The target is a DUF3848 domain-containing protein from Ruminococcus.

Target sequence: METNSMHKAVLSKLENELEVYRQYLLSLPCNEAIEHSYEYTIKKDIIIAMENSDFPEDGYKLLLSSPCLLDDIYNTFVSMEDDYMETINYSIEKEIKKHKRDKKY

Starting nanobody, numbered sequentially along the chain: QVQLQESGGGLVQAGGSLRLSCTTSGLTSSNVLISWFRQAPGEEREFVGAIYWGNGRTDYADSVKGRFTISRDNAKNTFYLQMNSLKTEDTAVYYCAAYRVRSSRTDRSLLYWGQGTQVTVSS

All structures and binding effects here are computed estimates that experiments would have to confirm.

Problem: The starting nanobody, the first baseline, cannot be placed reliably on the target. What do the CDR3 mutations Y99F and R105S do?

Solution: The variant ranks worse and is dropped. It loses a hydroxyl and a positive charge, but its placement stays uncertain, so contacts cannot explain the result.

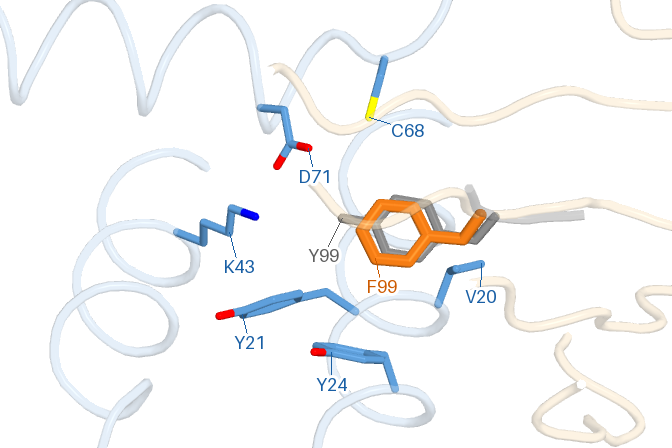
Y99F near target Val20, Tyr21 and Tyr24, with the old side chain gray, the new one orange and target residues blue. Here and below, any dashes link polar atoms that lie close in one sampled model; some don't hold up in repeat predictions, and the text doesn't count them.

Problem: With no dependable contacts to go on, how do S35T in CDR1 and L111T in CDR3 fare?

Solution: The calculation disfavors them, and the baseline stays. Again, there is no trustworthy interface to interpret.

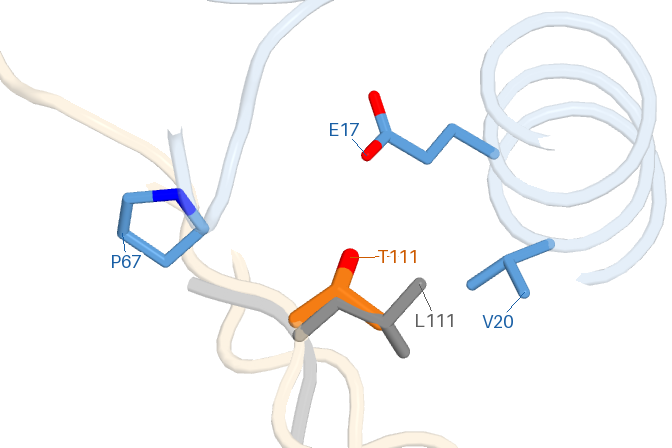
L111T with target Glu17, Val20 and Pro67.

Problem: Binder Val101 and Ser109, both in CDR3, have no established partners either. What follows from V101P and S109A?

Solution: Predicted binding is greatly improved, and this becomes the baseline. The nanobody now has a defined position, with Pro101 against target Tyr24 and Ala109 against target Asp71. Proline may stiffen the loop while offering a nonpolar face to the aromatic ring, though either mutation could be responsible.

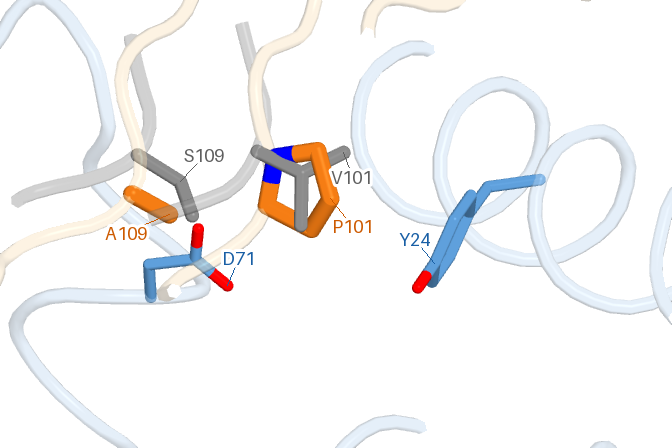
V101P and S109A with target Tyr24 and Asp71.

Problem: In CDR2, Tyr52 rests on target Tyr24 and Ser27, while binder Leu111 meets target Glu17. What about Y52R with L111T?

Solution: Computed binding goes down, so neither is kept. Arg52 retains only Ser27, and Thr111 meets target Val20. Despite gains elsewhere, binder Phe37, Phe47 and Ala50 lose their contacts, suggesting a less snug fit along the target helix.

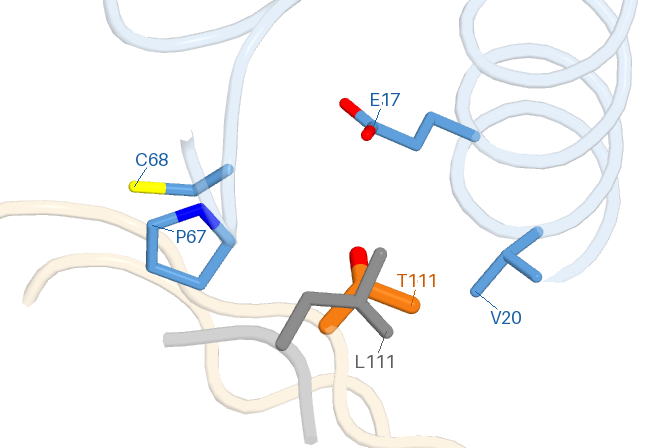
L111T among target Glu17, Val20, Pro67 and Cys68.

Problem: In CDR3, Arg105 has no lasting partner and Leu110 only grazes target Cys68. Do R105P and L110G matter?

Solution: The calculation favors the pair, and both join the baseline. Neither new residue holds a target contact, so the benefit may come from loop shape, since proline restricts the backbone and glycine permits tight turns. Elsewhere, binder Arg57 gains a hydrogen bond to the backbone of target Leu26.

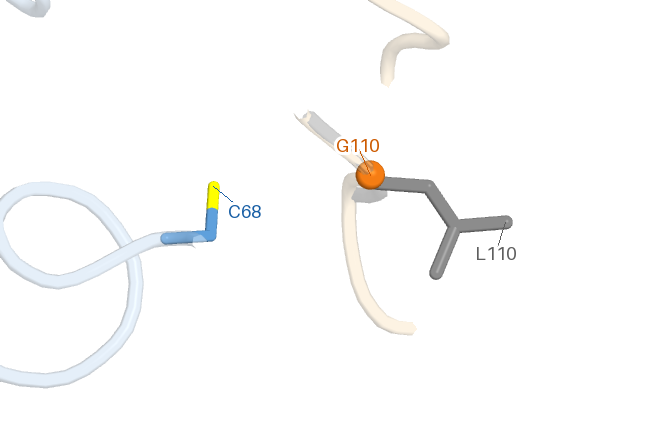
L110G beside target Cys68.

Problem: Binder Tyr52 lies against target Tyr24 and Ser27, and binder Ala109 against target Asp71. How do Y52N and A109S compare?

Solution: Predicted binding is essentially unchanged, and the baseline stands. Asn52 hydrogen-bonds to Ser27 and Ser109 to Asp71, perhaps just offsetting lost packing, including that on Tyr24.

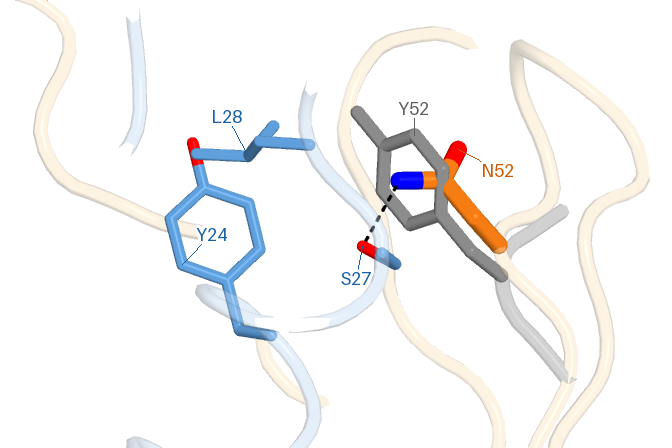
Y52N with target Tyr24, Ser27 and Leu28.

Problem: In CDR3, Arg102 forms salt bridges with target Glu39 and Asp71, close to the target's like-charged Lys43. Binder Ala109 also touches Asp71. What happens with R102K and A109K?

Solution: The modelled interaction gets much weaker, and both are discarded. Lys102 finds no stable partner, while Lys109 pairs with Glu39 and touches Asp71. A long side chain at 109 may crowd the loop, even though its charge suits this acidic patch.

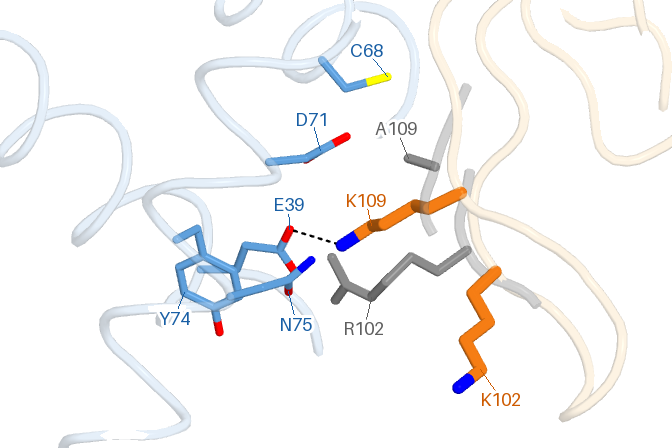
R102K and A109K with target Glu39, Asp71, Tyr74 and Asn75.

Problem: Binder Tyr99 nestles against target Val20, Tyr21 and Tyr24, and binder Ala109 still meets target Asp71. How do Y99E and A109Y rank?

Solution: They rank far worse and are dropped. The nanobody no longer settles into a reliable position. Plausibly, glutamate is a poor match for a largely nonpolar patch, and tyrosine is too bulky at 109.

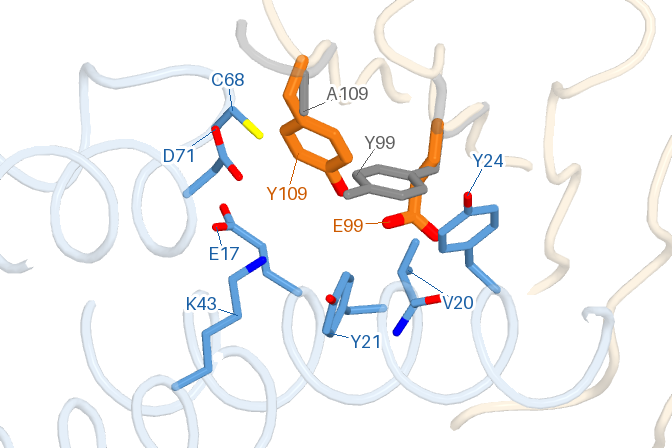
Y99E and A109Y laid onto the baseline's pose, with target Val20, Tyr21, Tyr24 and Asp71.

Problem: In CDR2, Asp59 touches and hydrogen-bonds to target Gln23, while Tyr52 contacts target Tyr24 and Ser27. What do Y52R and D59K bring?

Solution: Predicted binding is reduced, so the baseline holds. Arg52 hydrogen-bonds to Ser27 but leaves Tyr24, and Lys59 merely brushes target Gln23 and Leu26. Binder Leu33, Phe37 and Phe47 also lose packing, which probably adds to the cost.

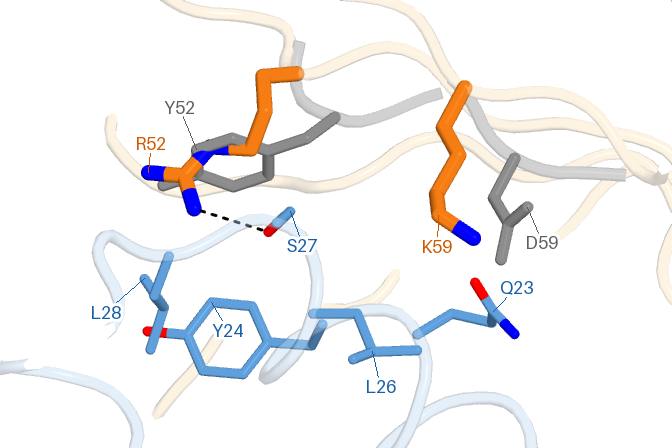
Y52R and D59K with target Gln23, Tyr24, Leu26 and Ser27.

Problem: Arg57 in CDR2 lies along target Leu26 and Ser27, hydrogen-bonding to the Leu26 backbone, and binder Asp59 bonds to target Gln23. What is the effect of R57S and D59N?

Solution: Computed binding goes up, making this the baseline. Ser57 touches only Ser27, and Asn59 preserves the hydrogen bond to Gln23. No added contact explains the gain, though neutral side chains may cost less to withdraw from water.

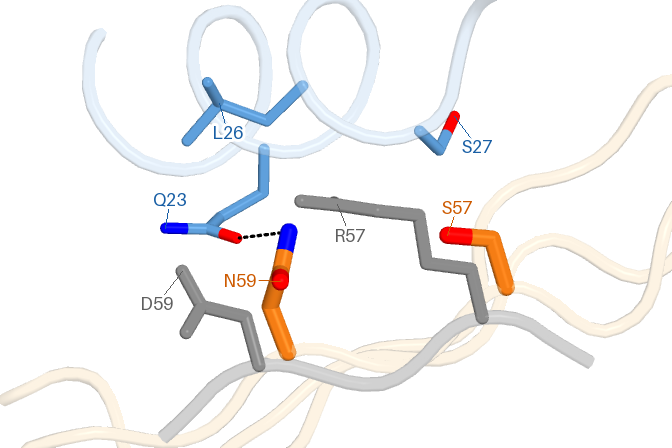
R57S and D59N with target Gln23, Leu26 and Ser27.

Problem: Binder Tyr99 covers target Val20, Tyr21 and Tyr24, and binder Leu111 now spans target Glu17 and Val20. What comes of Y99I and L111V?

Solution: The pair is strongly disfavored by the calculation and left behind. No dependable binding position remains, suggesting that these sites need reach and shape as well as hydrophobicity.

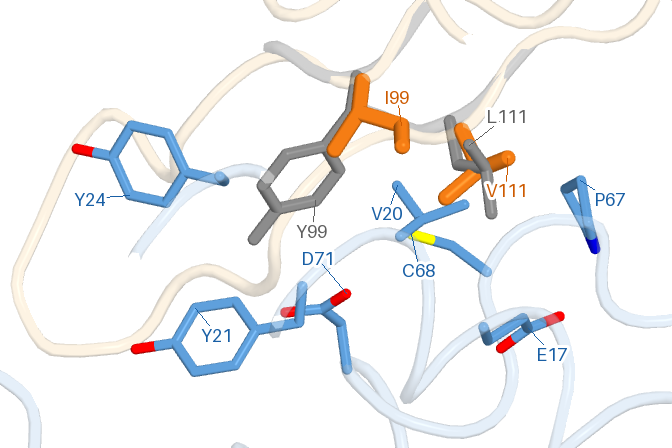
Y99I and L111V laid onto the baseline's pose, with target Glu17, Val20, Tyr21 and Tyr24.

Problem: Binder Tyr99 occupies that same patch. Besides its salt bridges, binder Arg102 leans on target Tyr74 and hydrogen-bonds to target Asn75. What about Y99V with R102L?

Solution: Computed binding falls sharply, and neither is adopted. The placement again becomes uncertain, possibly because valine cannot cover the area of a ring and leucine cannot make arginine's polar contacts.

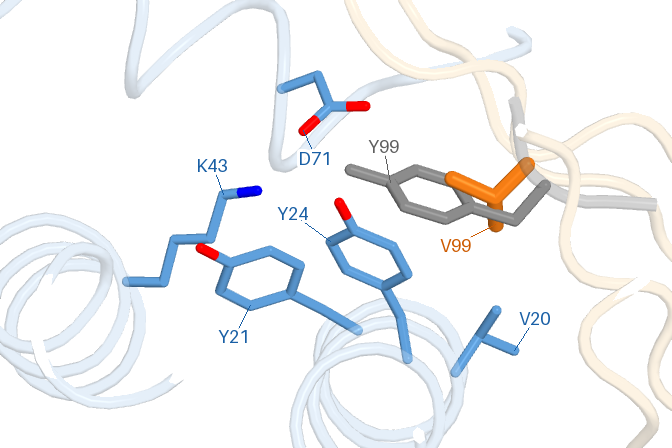
Y99V with target Val20, Tyr21 and Tyr24.

Problem: Leu33 in CDR1 sits against target Val20, Gln23 and Tyr24, and binder Leu111 against target Glu17 and Val20. How do L33M and L111I fare?

Solution: This variant ranks worse and is set aside. Met33 keeps the same partners, whereas Ile111 trades its former ones for target Cys68. Branching nearer the backbone may spoil the fit at 111, or methionine's flexibility may carry a cost.

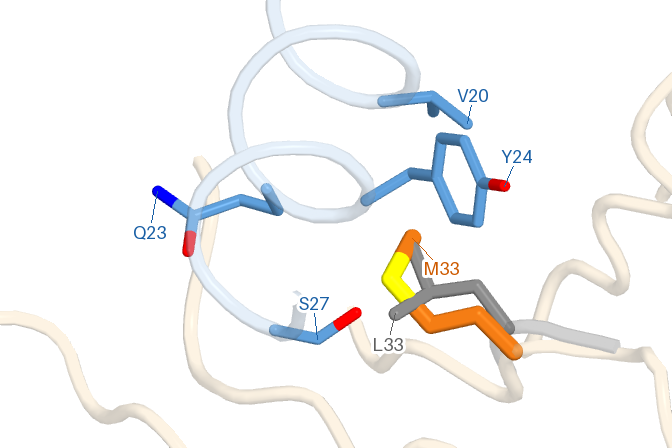
L33M with target Val20, Gln23 and Tyr24.

Problem: Binder Pro101 rests on target Tyr24, and binder Gly110 hardly reaches target Cys68. What do P101A and G110V change?

Solution: The modelled interaction gets weaker, so proline and glycine stay. The contacts are the same and offer no explanation, leaving altered loop shape as a plausible cause.

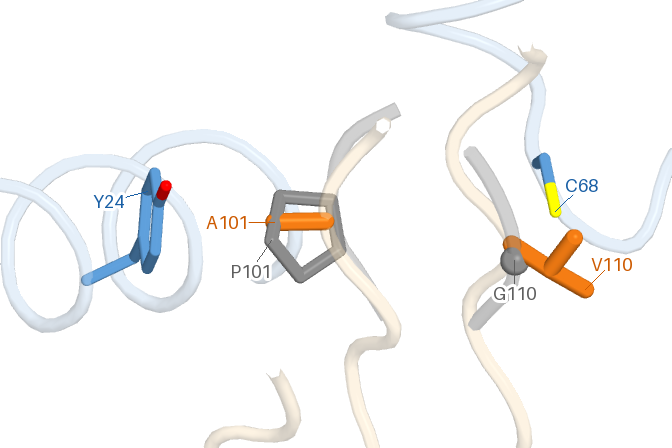
P101A and G110V with target Tyr24 and Cys68.

Problem: In CDR3, Arg102 engages target Glu39, Asp71, Tyr74 and Asn75, and Arg108 forms a salt bridge with target Asp72. What follows from R102Y and R108K?

Solution: The variant ranks about the same, and the baseline is retained. Tyr102 only skims Asn75, and Lys108 has no persistent partner. These salt bridges may contribute little overall, or new packing may compensate, with binder Tyr99 reaching target Asp71 and binder Leu111 reaching target Cys68.

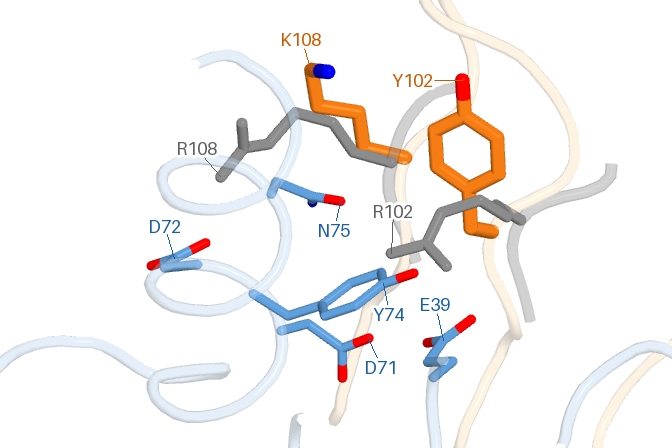
R102Y and R108K with target Glu39, Asp71, Asp72 and Asn75.

Problem: Binder Ser57 touches target Ser27, and binder Arg108 pairs with target Asp72. How do S57R and R108K compare?

Solution: Computed binding stays roughly level, and neither is carried forward. Arg57 touches Ser27 without recovering its bond to target Leu26, and Lys108 just grazes target Asn75. The Asp72 salt bridge again appears dispensable.

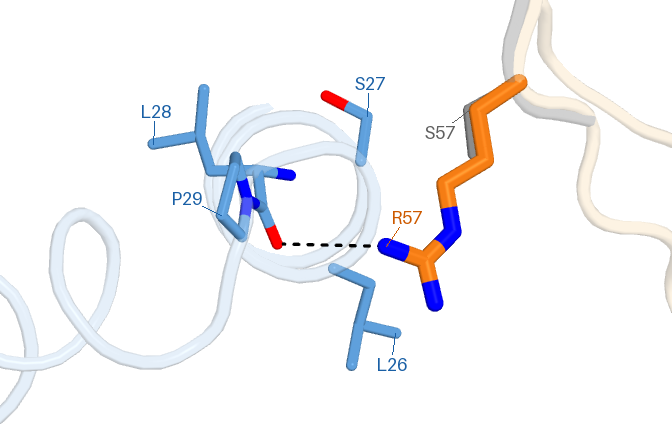
S57R with target Leu26, Ser27, Leu28 and Pro29.

Problem: Binder Tyr52 meets target Tyr24 and Ser27, and binder Leu111 meets target Glu17 and Val20. What happens with Y52R and L111F?

Solution: Predicted binding is reduced, and the baseline remains. Phe111 keeps leucine's partners, while Arg52 leaves Tyr24 and hydrogen-bonds to the Ser27 backbone. Binder Asn55 and Ser57 lose their hold on Ser27, so arginine may be displacing its neighbors.

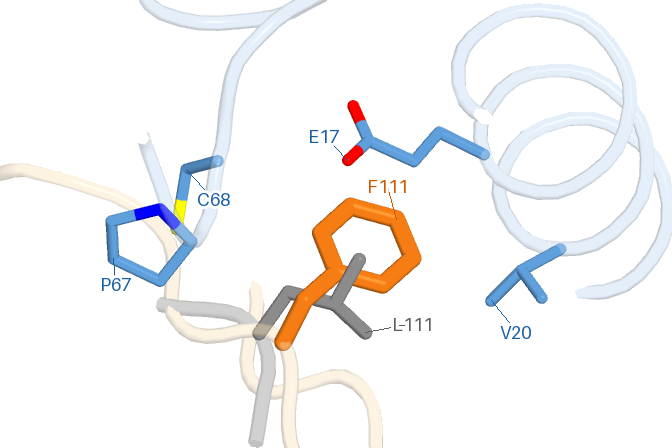
L111F with target Glu17, Val20, Pro67 and Cys68.

The best design carries R57S, D59N, V101P, R105P, S109A and L110G. It ranks far better than the start, and its interface is predicted with moderate confidence.

Final sequence: QVQLQESGGGLVQAGGSLRLSCTTSGLTSSNVLISWFRQAPGEEREFVGAIYWGNGSTNYADSVKGRFTISRDNAKNTFYLQMNSLKTEDTAVYYCAAYRPRSSPTDRAGLYWGQGTQVTVSS

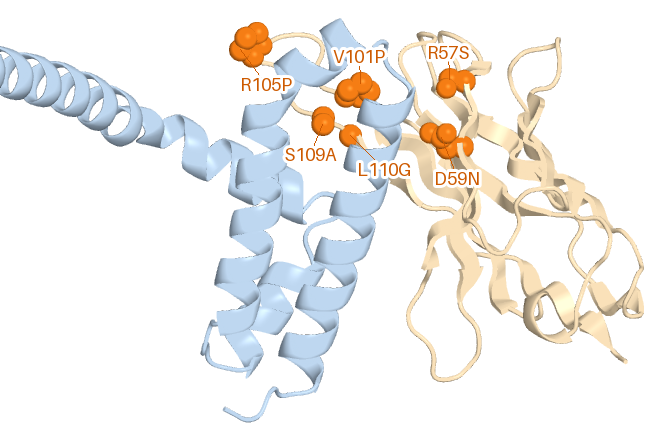
The final complex, with the target pale blue, the binder pale orange and side chains that differ from the start as orange spheres.

The predictions favor a binder that covers the target helix around Val20, Gln23 and Tyr24 with aromatic and nonpolar side chains, here Leu33, Tyr52, Tyr99, Pro101, Leu111 and the framework's Phe37 and Phe47. Small neutral polar residues at binder positions 55, 57 and 59 suit target Ser27 and Gln23. CDR3 does best with prolines at 101 and 105, a small residue at 109 and glycine at 110. Its Arg102 and Arg108 complement target Glu39, Asp71 and Asp72, but appear replaceable.

The calculation disfavors every variant that replaces binder Tyr99 or Leu111, puts arginine at 52, or places a large residue at 109. Because the mutations all come in pairs, these recurring patterns are inferences, but together they favor preserving packing and loop shape over adding charge.